Mutations in a minibinder for a sigma-70 region 2 domain

The target is the RNA polymerase sigma-70 region 2 domain-containing protein from Flavonifractor plautii, and the binder is a 71-residue minibinder.

Target sequence: MNEEQGKFLEEIYHANFKRMLLELYPILKDMPSAQVAIQEAARIACQKPEEMMSSPNPAGWLRKTAGLVAKNMLREQARQKRTFLPLEVLLPESEPSEWDDSDRELVQLCLDVVSEEDFTLFRRVTLDGWAYVDAAKAAGISLWACYKRVERTQKKLRRAIEEHPERFF

Starting binder sequence: SPMTAREKVERLIIDNSFALRNGGGREVLAEFEKLLAELKAAGEITDADVKDYLKLLFVNMPPEEAAELRQ

Computed backbone of the complex, before any changes:
Amino acid sequence: MNEEQGKFLEEIYHANFKRMLLELYPILKDMPSAQVAIQEAARIACQKPEEMMSSPNPAGWLRKTAGLVAKNMLREQARQKRTFLPLEVLLPESEPSEWDDSDRELVQLCLDVVSEEDFTLFRRVTLDGWAYVDAAKAAGISLWACYKRVERTQKKLRRAIEEHPERFF
Amino acid sequence: SPMTAREKVERLIIDNSFALRNGGGREVLAEFEKLLAELKAAGEITDADVKDYLKLLFVNMPPEEAAELRQ
Repeated sequence: MNEEQGKFLEEIYHANFKRMLLELYPILKDMPSAQVAIQEAARIACQKPEEMMSSPNPAGWLRKTAGLVAKNMLREQARQKRTFLPLEVLLPESEPSEWDDSDRELVQLCLDVVSEEDFTLFRRVTLDGWAYVDAAKAAGISLWACYKRVERTQKKLRRAIEEHPERFF
Repeated sequence: SPMTAREKVERLIIDNSFALRNGGGREVLAEFEKLLAELKAAGEITDADVKDYLKLLFVNMPPEEAAELRQ
């Protein structure tokens, strides 16, 4: 892989990192697993840079690859082997990208499935690193209500993504 | 009025939220399991409730520690 290909991959990776987290977390149910799937998709792109770059949609290729990795991880999850994941895989170097105009479509797809209030709770505790206690306090609800709303939201988003993957990936 | 079982569970988590987030999860889990056992013995919660309340506890600690303690 040459330097120009590496810069292109890096740009695509960082531009799509937060979107891939949103797409994968409802499926994988934990942030470390979602991050591993994203990093593995990037590794595959590094090994096959021409395959991704010749795609009419390289960003979509990367997101779809991450989705396929996630599906394979779910099949292997029965063994509960997260203890063999290296710490550096769990601490990605990428900074969280801000929600931009391309993310607006993804957010709107989510808002077609769940209320804005439920999506905000979900986003805060899963993507923004908020403690459930703090999210509950900010929303003016009990800790239990916060947990149940986030759990319900995750299930709804997971179902929507599984039913219409072409819309999300 | 007396606290419900759910309110007792929530209070324990809220009162221990700093410890849960900062590596004290094992000690808090031990206290929490004792509370759940007492509530179950009193007929206030079911086995399904115990599972749900443990999940509530685990979402309040670092994911790596929660995964370790679930075993």

The structures and every effect on binding described here were computed by a structure prediction model; they are reasonable guesses, not measurements.

The first candidate changed the starting design with two mutations, R21M in the binder's helix 1 and E64D in its helix 4. Binder R21 had rested against A131, a loop residue of the target, while binder E64 had only grazed target P32. The pair was predicted to be strongly damaging, so the starting design remained the current lead. The model could not place this candidate reliably, which leaves no new contacts to read. One possible reason is that methionine lacks arginine's positive charge, but the two mutations were not separated.

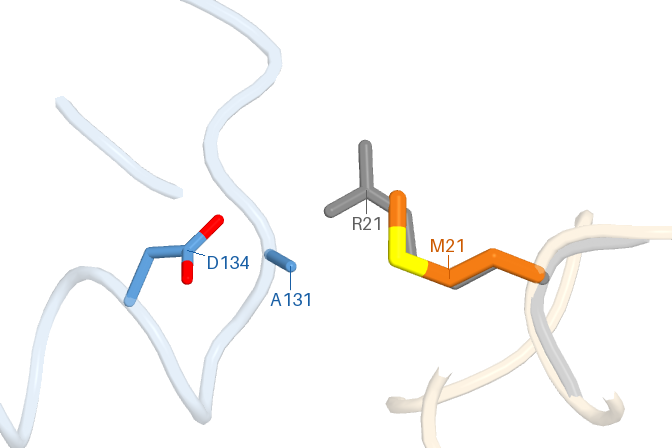
Close-up of R21M, with the old side chain in gray, the new one in orange and target residues A131 and D134 in blue, the variant being laid onto the earlier design's pose. Each close-up shows one of several predicted models, with close polar atoms joined by dashes; the discussion ignores those that don't recur across predictions.

The next candidate carried L56F and N60Q, both in the binder's helix 3. L56 had packed against target L143 and Y147, and N60 had made only slight contact with target Y132, V133 and L143. Together the mutations were predicted to make the binder bind much more tightly, and this candidate became the current lead. F56 kept both of the old contacts and added target W144, while Q60 settled against target Y132. Elsewhere, binder D52 gained a hydrogen bond to target Y147 and a salt bridge with target K148, though binder P63 lost its contact with target P32. A plausible reason is that phenylalanine's larger, aromatic side chain suits a surface containing W144 and Y147. How much Q60 contributed cannot be told from the pair.

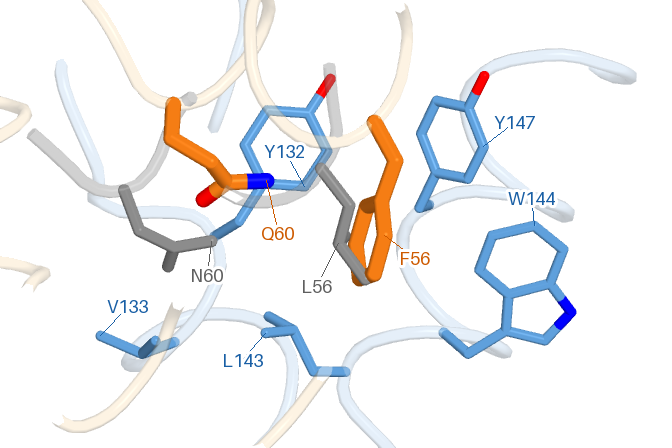
Close-up of L56F and N60Q with target residues Y132, V133, L143, W144 and Y147.

Two loop positions of the binder came next, with S1M and G24K. Neither S1 nor G24 had a lasting contact with the target. The pair was predicted to be harmless, with binding about the same, and the current lead was kept. M1 and K24 also stayed clear of the target. Binder P63 regained its contact with target P32, without a noticeable benefit. The likely reason for the flat result is simply that both positions lie outside the interface.

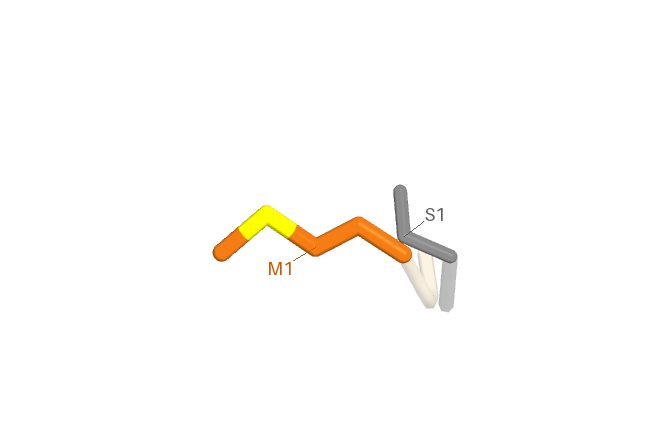
Close-up of S1M, with the old binder laid onto the new pose and no target residue close enough to be drawn.

Another candidate returned to the binder's helix 3 with V59M and Q60Y. In the current lead, V59 packed against target Y132 and Y147, and Q60 lay against Y132. This combination was predicted to be severely harmful, and it was not carried forward. The model gave no dependable arrangement for the new side chains. Both are bulkier than the ones they replaced, so crowding beside target Y132 is a reasonable suspicion, although either mutation alone might have been responsible.

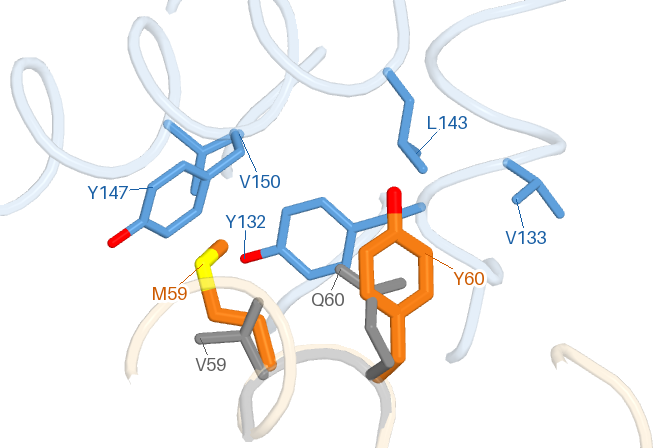
Close-up of V59M and Q60Y with target residues Y132, V133, L143, Y147 and V150, the variant being laid onto the earlier design's pose.

The following candidate paired R6L in the binder's helix 1 with D52E in helix 3. R6 had packed against target W144. D52 touched W144 too, hydrogen-bonded to target Y147 and formed a salt bridge with target K148, despite sitting near the like charge of target E151. The pair was predicted to bind more tightly, a plain gain, and became the current lead. L6 still packed against W144, and E52 kept all of D52's interactions while adding packing against Y147. Glutamate has the same charge as aspartate on a longer side chain, which may explain the extra contact. At this stage the gain belonged to the pair.

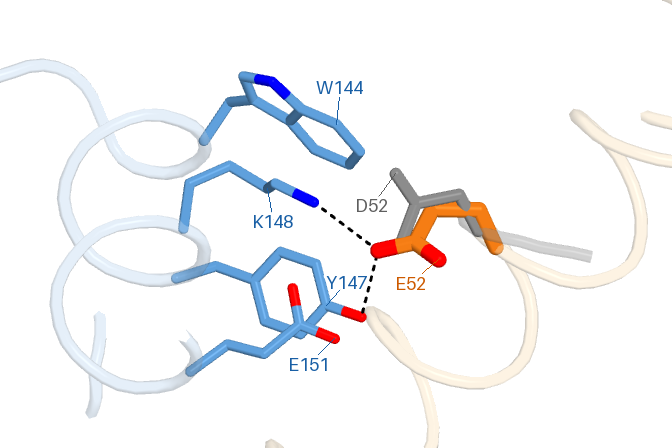
Close-up of D52E with target residues W144, Y147, K148 and E151.

Both of the binder's improved helix 3 positions were then altered together, as E52P and F56L. E52 held target Y147 and K148 through polar interactions and also packed against W144 and Y147; F56 covered L143, W144 and Y147. The candidate was predicted to be highly damaging, and the current lead stayed in place. No trustworthy pose emerged. Proline removes the negative charge and usually disrupts a helix, so it is a likely contributor, but F56L was present as well.

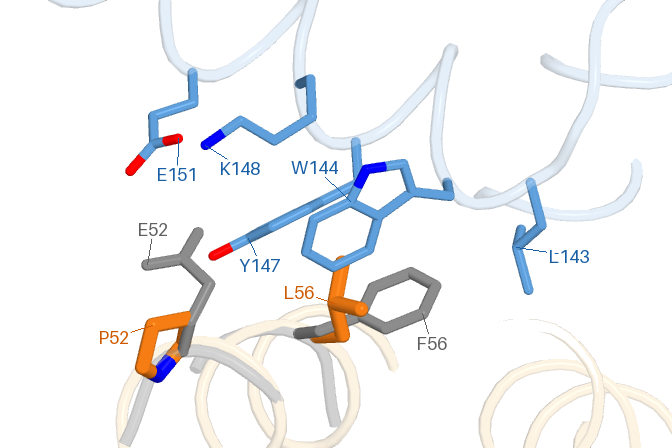
Close-up of E52P and F56L with target residues L143, W144, Y147, K148 and E151, the variant being laid onto the earlier design's pose.

The same two binder positions were given different side chains in E52S and F56H. The residues being replaced were again E52, with its salt bridge to target K148, and F56, with its packing against target L143, W144 and Y147. Binding was predicted to be far weaker, and the mutations were dropped. The model again offered no settled interface. Serine is small and uncharged, and histidine is more polar than phenylalanine, so both changes may have hurt; their shares are unknown.

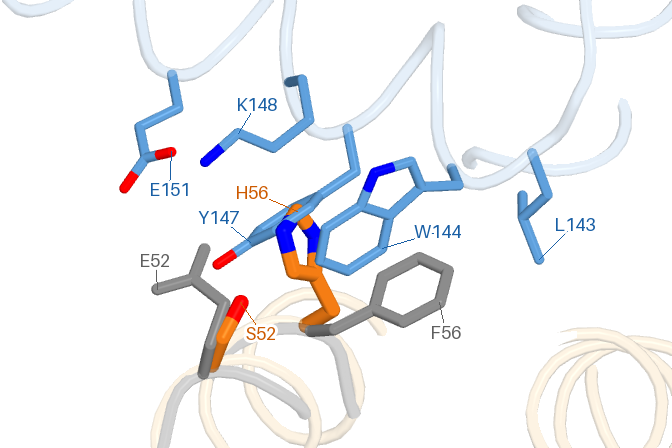
Close-up of E52S and F56H with target residues L143, W144, Y147, K148 and E151, the variant being laid onto the earlier design's pose.

A30K in the binder's helix 2 and E64Q in helix 4 were tried next. In the current lead, neither A30 nor E64 had a steady contact with the target. The mutations were predicted to be tolerated, leaving binding essentially unchanged, and they were not adopted. K30 and Q64 made no steady contact either. Changing the charge at these two positions probably mattered little because neither takes part in the interface.

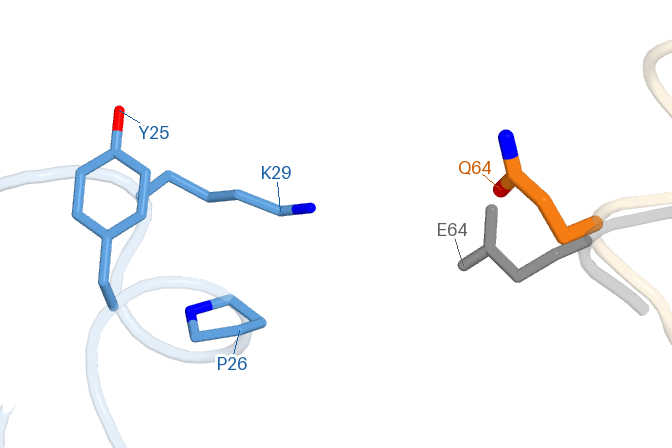
Close-up of E64Q with target residues Y25, P26 and K29.

The next candidate joined L6Q in the binder's helix 1 to E64Y in helix 4. L6 packed against target W144, and E64 had no steady contact. Little difference was predicted: the pair was tolerated, and the current lead did not change. Q6 still packed against W144, and Y64 found no steady partner. Glutamine is close to leucine in size, which may be why it could take over the contact despite being polar.

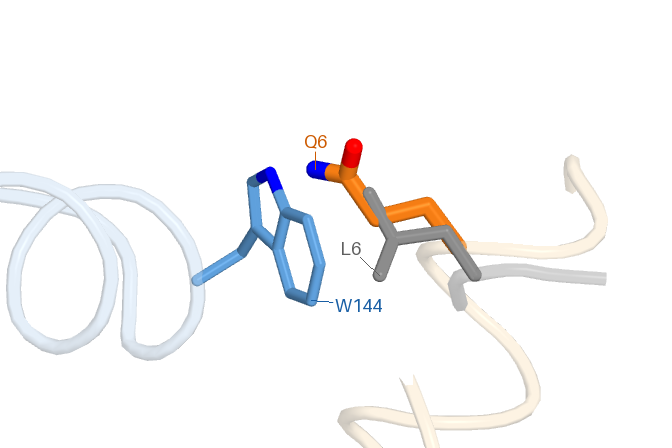
Close-up of L6Q with target residue W144.

L6R restored the arginine of the starting design at binder position 6, and came with E64Q. As before, the residue at stake was L6 against target W144, with E64 free of steady contacts. The candidate was predicted to be neutral, and the current lead was retained. R6 packed against W144 just as L6 had. Since E64Q had also been harmless alongside A30K, this result suggests that the earlier gain from R6L and D52E came mostly from D52E.

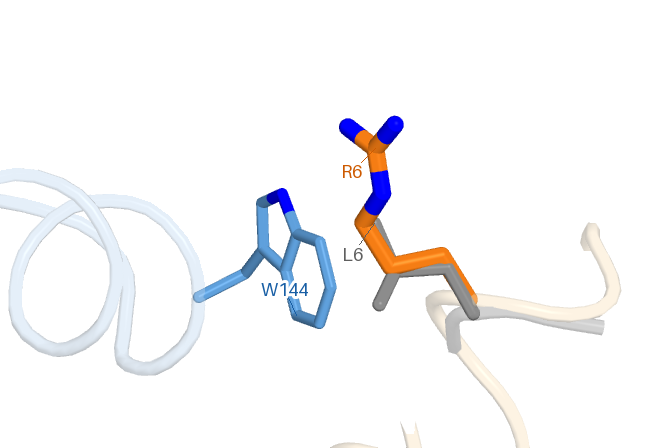
Close-up of L6R with target residue W144.

R21L and F56Y were then combined. By now binder R21 hydrogen-bonded to the backbone of target G129 as well as packing against A131, and F56 still lay across target L143, W144 and Y147. The pair was predicted to be strongly harmful, and the current lead stood. No reliable contacts could be assigned. Leucine cannot make a side-chain hydrogen bond like arginine's, and tyrosine adds a polar hydroxyl to a mostly greasy contact; either could be the cause.

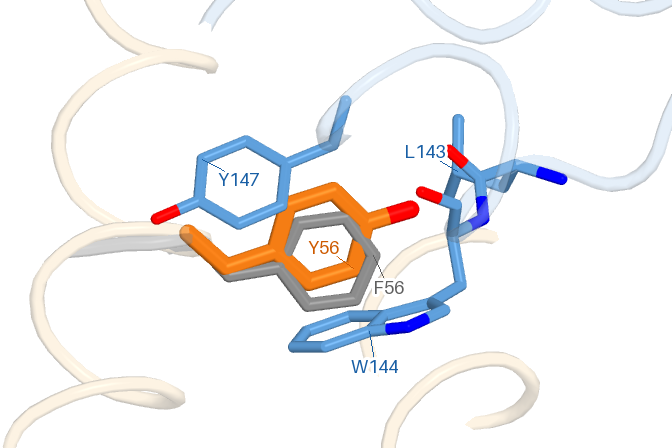
Close-up of F56Y with target residues L143, W144 and Y147, the variant being laid onto the earlier design's pose.

Another candidate placed I13D in the binder's helix 1 and Q60G in helix 3. I13 packed against target L143, and Q60 against target Y132. Predicted binding was much weaker, so neither mutation was kept. The model did not settle on an interface. Aspartate puts a charge where a greasy side chain had met leucine, and glycine has no side chain to cover Y132, so the loss could have come from either or both.

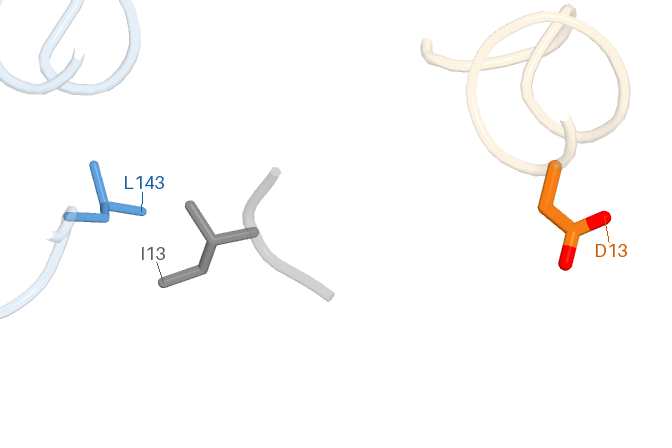
Close-up of I13D with target residue L143, the variant being laid onto the earlier design's pose.

L6F and E52K were paired next. Binder L6 packed against target W144, while E52 bound target Y147 and K148 and packed against W144. This candidate was predicted to be very damaging and was set aside. Here the new contacts could be read: F6 stayed on W144, but K52 kept only W144, losing Y147 and the salt bridge with K148. Binder E10 also shifted its packing from W144 to target L143. The likeliest reason is the reversed charge, which set lysine near the positive K148.

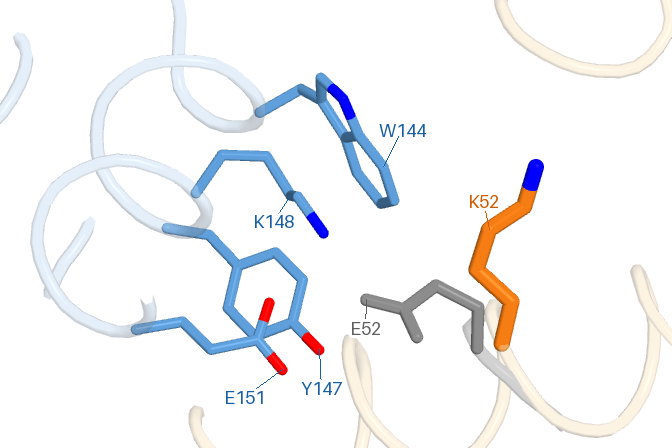
Close-up of E52K with target residues W144, Y147, K148 and E151.

The next pair was E10D in the binder's helix 1 and F56W in helix 3. E10 hydrogen-bonded to the backbone of target W144 and packed against the same residue; F56 packed against L143, W144 and Y147. Together they were predicted to be severely damaging, and the current lead was unchanged. No firm placement was obtained. Aspartate is shorter than glutamate and tryptophan is larger than phenylalanine, so a poor fit at one or both positions is plausible.

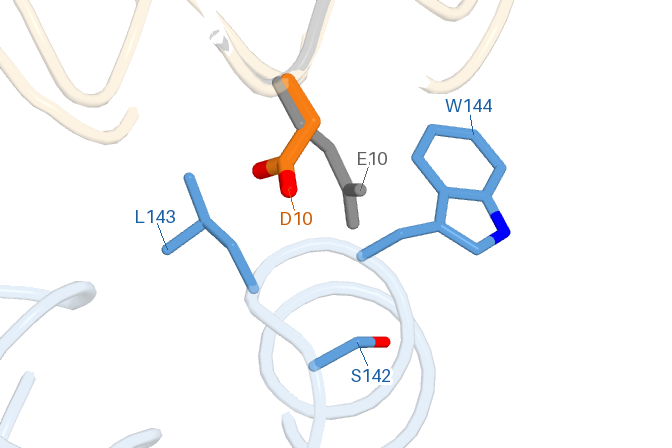
Close-up of E10D with target residues S142, L143 and W144, the variant being laid onto the earlier design's pose.

L6W and V59L enlarged two greasy side chains of the binder. L6 met target W144, and V59 met target Y132 and Y147. The candidate was predicted to bind far more weakly and was not carried forward. Its contacts could not be determined with confidence. Extra bulk is the obvious suspect, though the pair does not show which position objected.

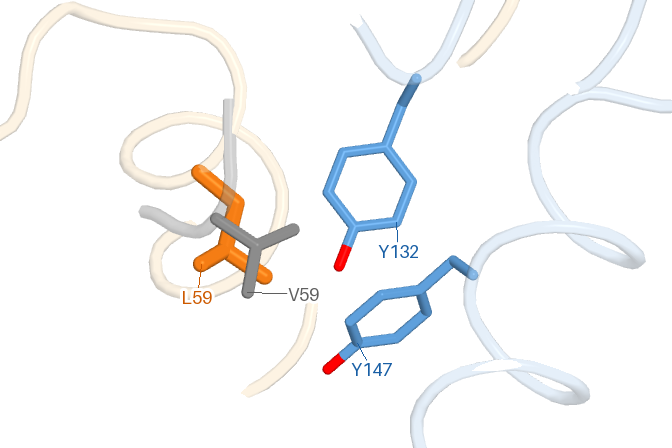
Close-up of V59L with target residues Y132 and Y147.

E10T and R21Y both fell in the binder's helix 1. E10 hydrogen-bonded to the backbone of target W144, and R21 to the backbone of target G129, with R21 also packing against A131. The mutations were predicted to be highly detrimental, and the current lead survived. The model found no convincing pose. Both replacements removed a charged side chain that had been hydrogen-bonding to the target, which may account for the loss.

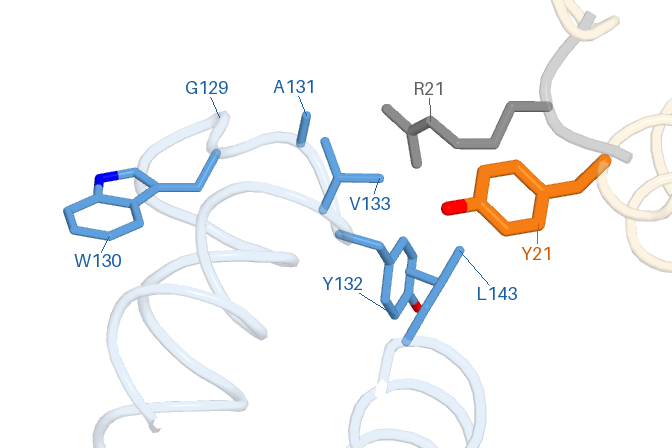
Close-up of R21Y with target residues G129, W130, A131, Y132, V133 and L143.

L6E and F56L followed. Binder L6 packed against target W144, and F56 against target L143, W144 and Y147. The outcome was again predicted to be strongly damaging, and the mutations were rejected. Yet E6 still touched W144, and L56 still touched all three of its predecessor's partners. The losses appeared elsewhere: R21's hydrogen bond to G129, E52's hydrogen bond to Y147, and E10's packing on W144, which moved to L143. Losing the aromatic ring at position 56 may have contributed, but these contacts do not fully explain so large a drop.

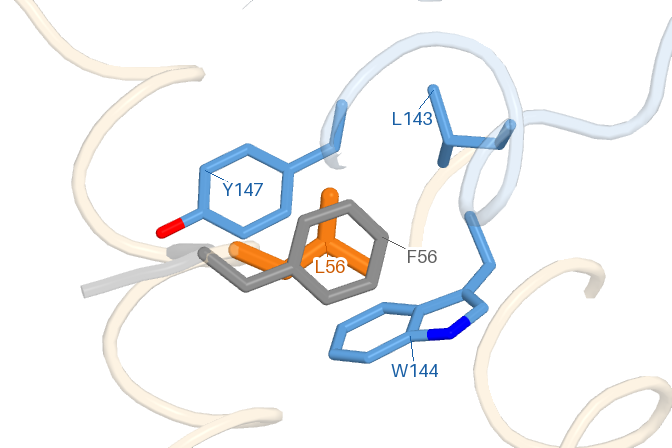
Close-up of F56L with target residues L143, W144 and Y147.

The last candidate combined L6F with E52Y. L6 packed against target W144, and E52 carried the salt bridge to target K148 and the hydrogen bond to Y147. It was predicted to be far worse than the current lead, which therefore remained. No dependable contacts were available for either new side chain. Tyrosine has no negative charge to pair with K148, a likely part of the problem, although L6F was again present.

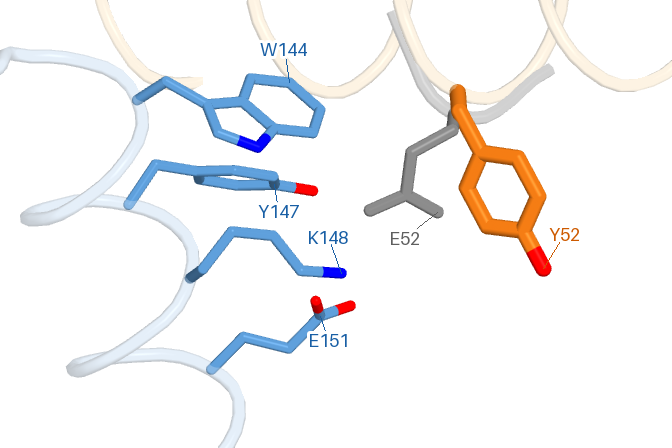
Close-up of E52Y with target residues W144, Y147, K148 and E151.

The best design overall was therefore the one that joined R6L and D52E to the earlier L56F and N60Q. It was predicted to bind much more tightly than the starting design.

Final binder sequence: SPMTALEKVERLIIDNSFALRNGGGREVLAEFEKLLAELKAAGEITDADVKEYLKFLFVQMPPEEAAELRQ

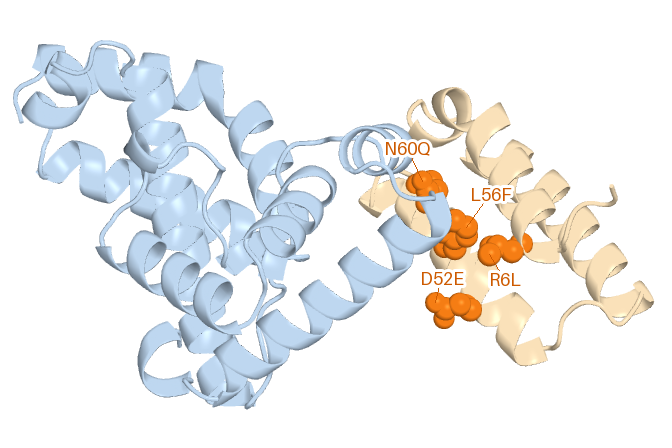
The whole final complex, with the target in pale blue, the binder in pale orange and the side chains that differ from the start shown as orange spheres.

What the predictions favor for this target is a binder whose helices 1 and 3 cover the patch formed by target Y132, L143, W144, Y147 and K148. Position 52 needs a negative charge for K148, and glutamate looked better than aspartate; proline, serine, lysine and tyrosine all appeared in failed pairs. Position 56 favored phenylalanine against L143, W144 and Y147, while leucine, histidine, tyrosine and tryptophan each failed in company with another mutation. Position 60 did well with glutamine beside Y132, whereas tyrosine and glycine are best avoided, with the same caution about pairs.

In helix 1, the predictions favor keeping E10 and R21, whose side chains hydrogen-bond to the target's backbone, and a greasy I13 against L143. Every replacement tried at these positions came in a losing pair, so the cost of each alone is unknown. V59 likewise seems best left as valine, since methionine and leucine both appeared in failures. Position 6 was more forgiving: leucine, glutamine and arginine all served against W144, but phenylalanine, tryptophan and glutamate were seen only in losing pairs. S17 and Y53 also touch the target, at V133 and W144, but were never varied. Changes at positions 1, 24 and 30, and E64Q or E64Y, had little predicted effect, so effort is better spent on the residues that meet the target.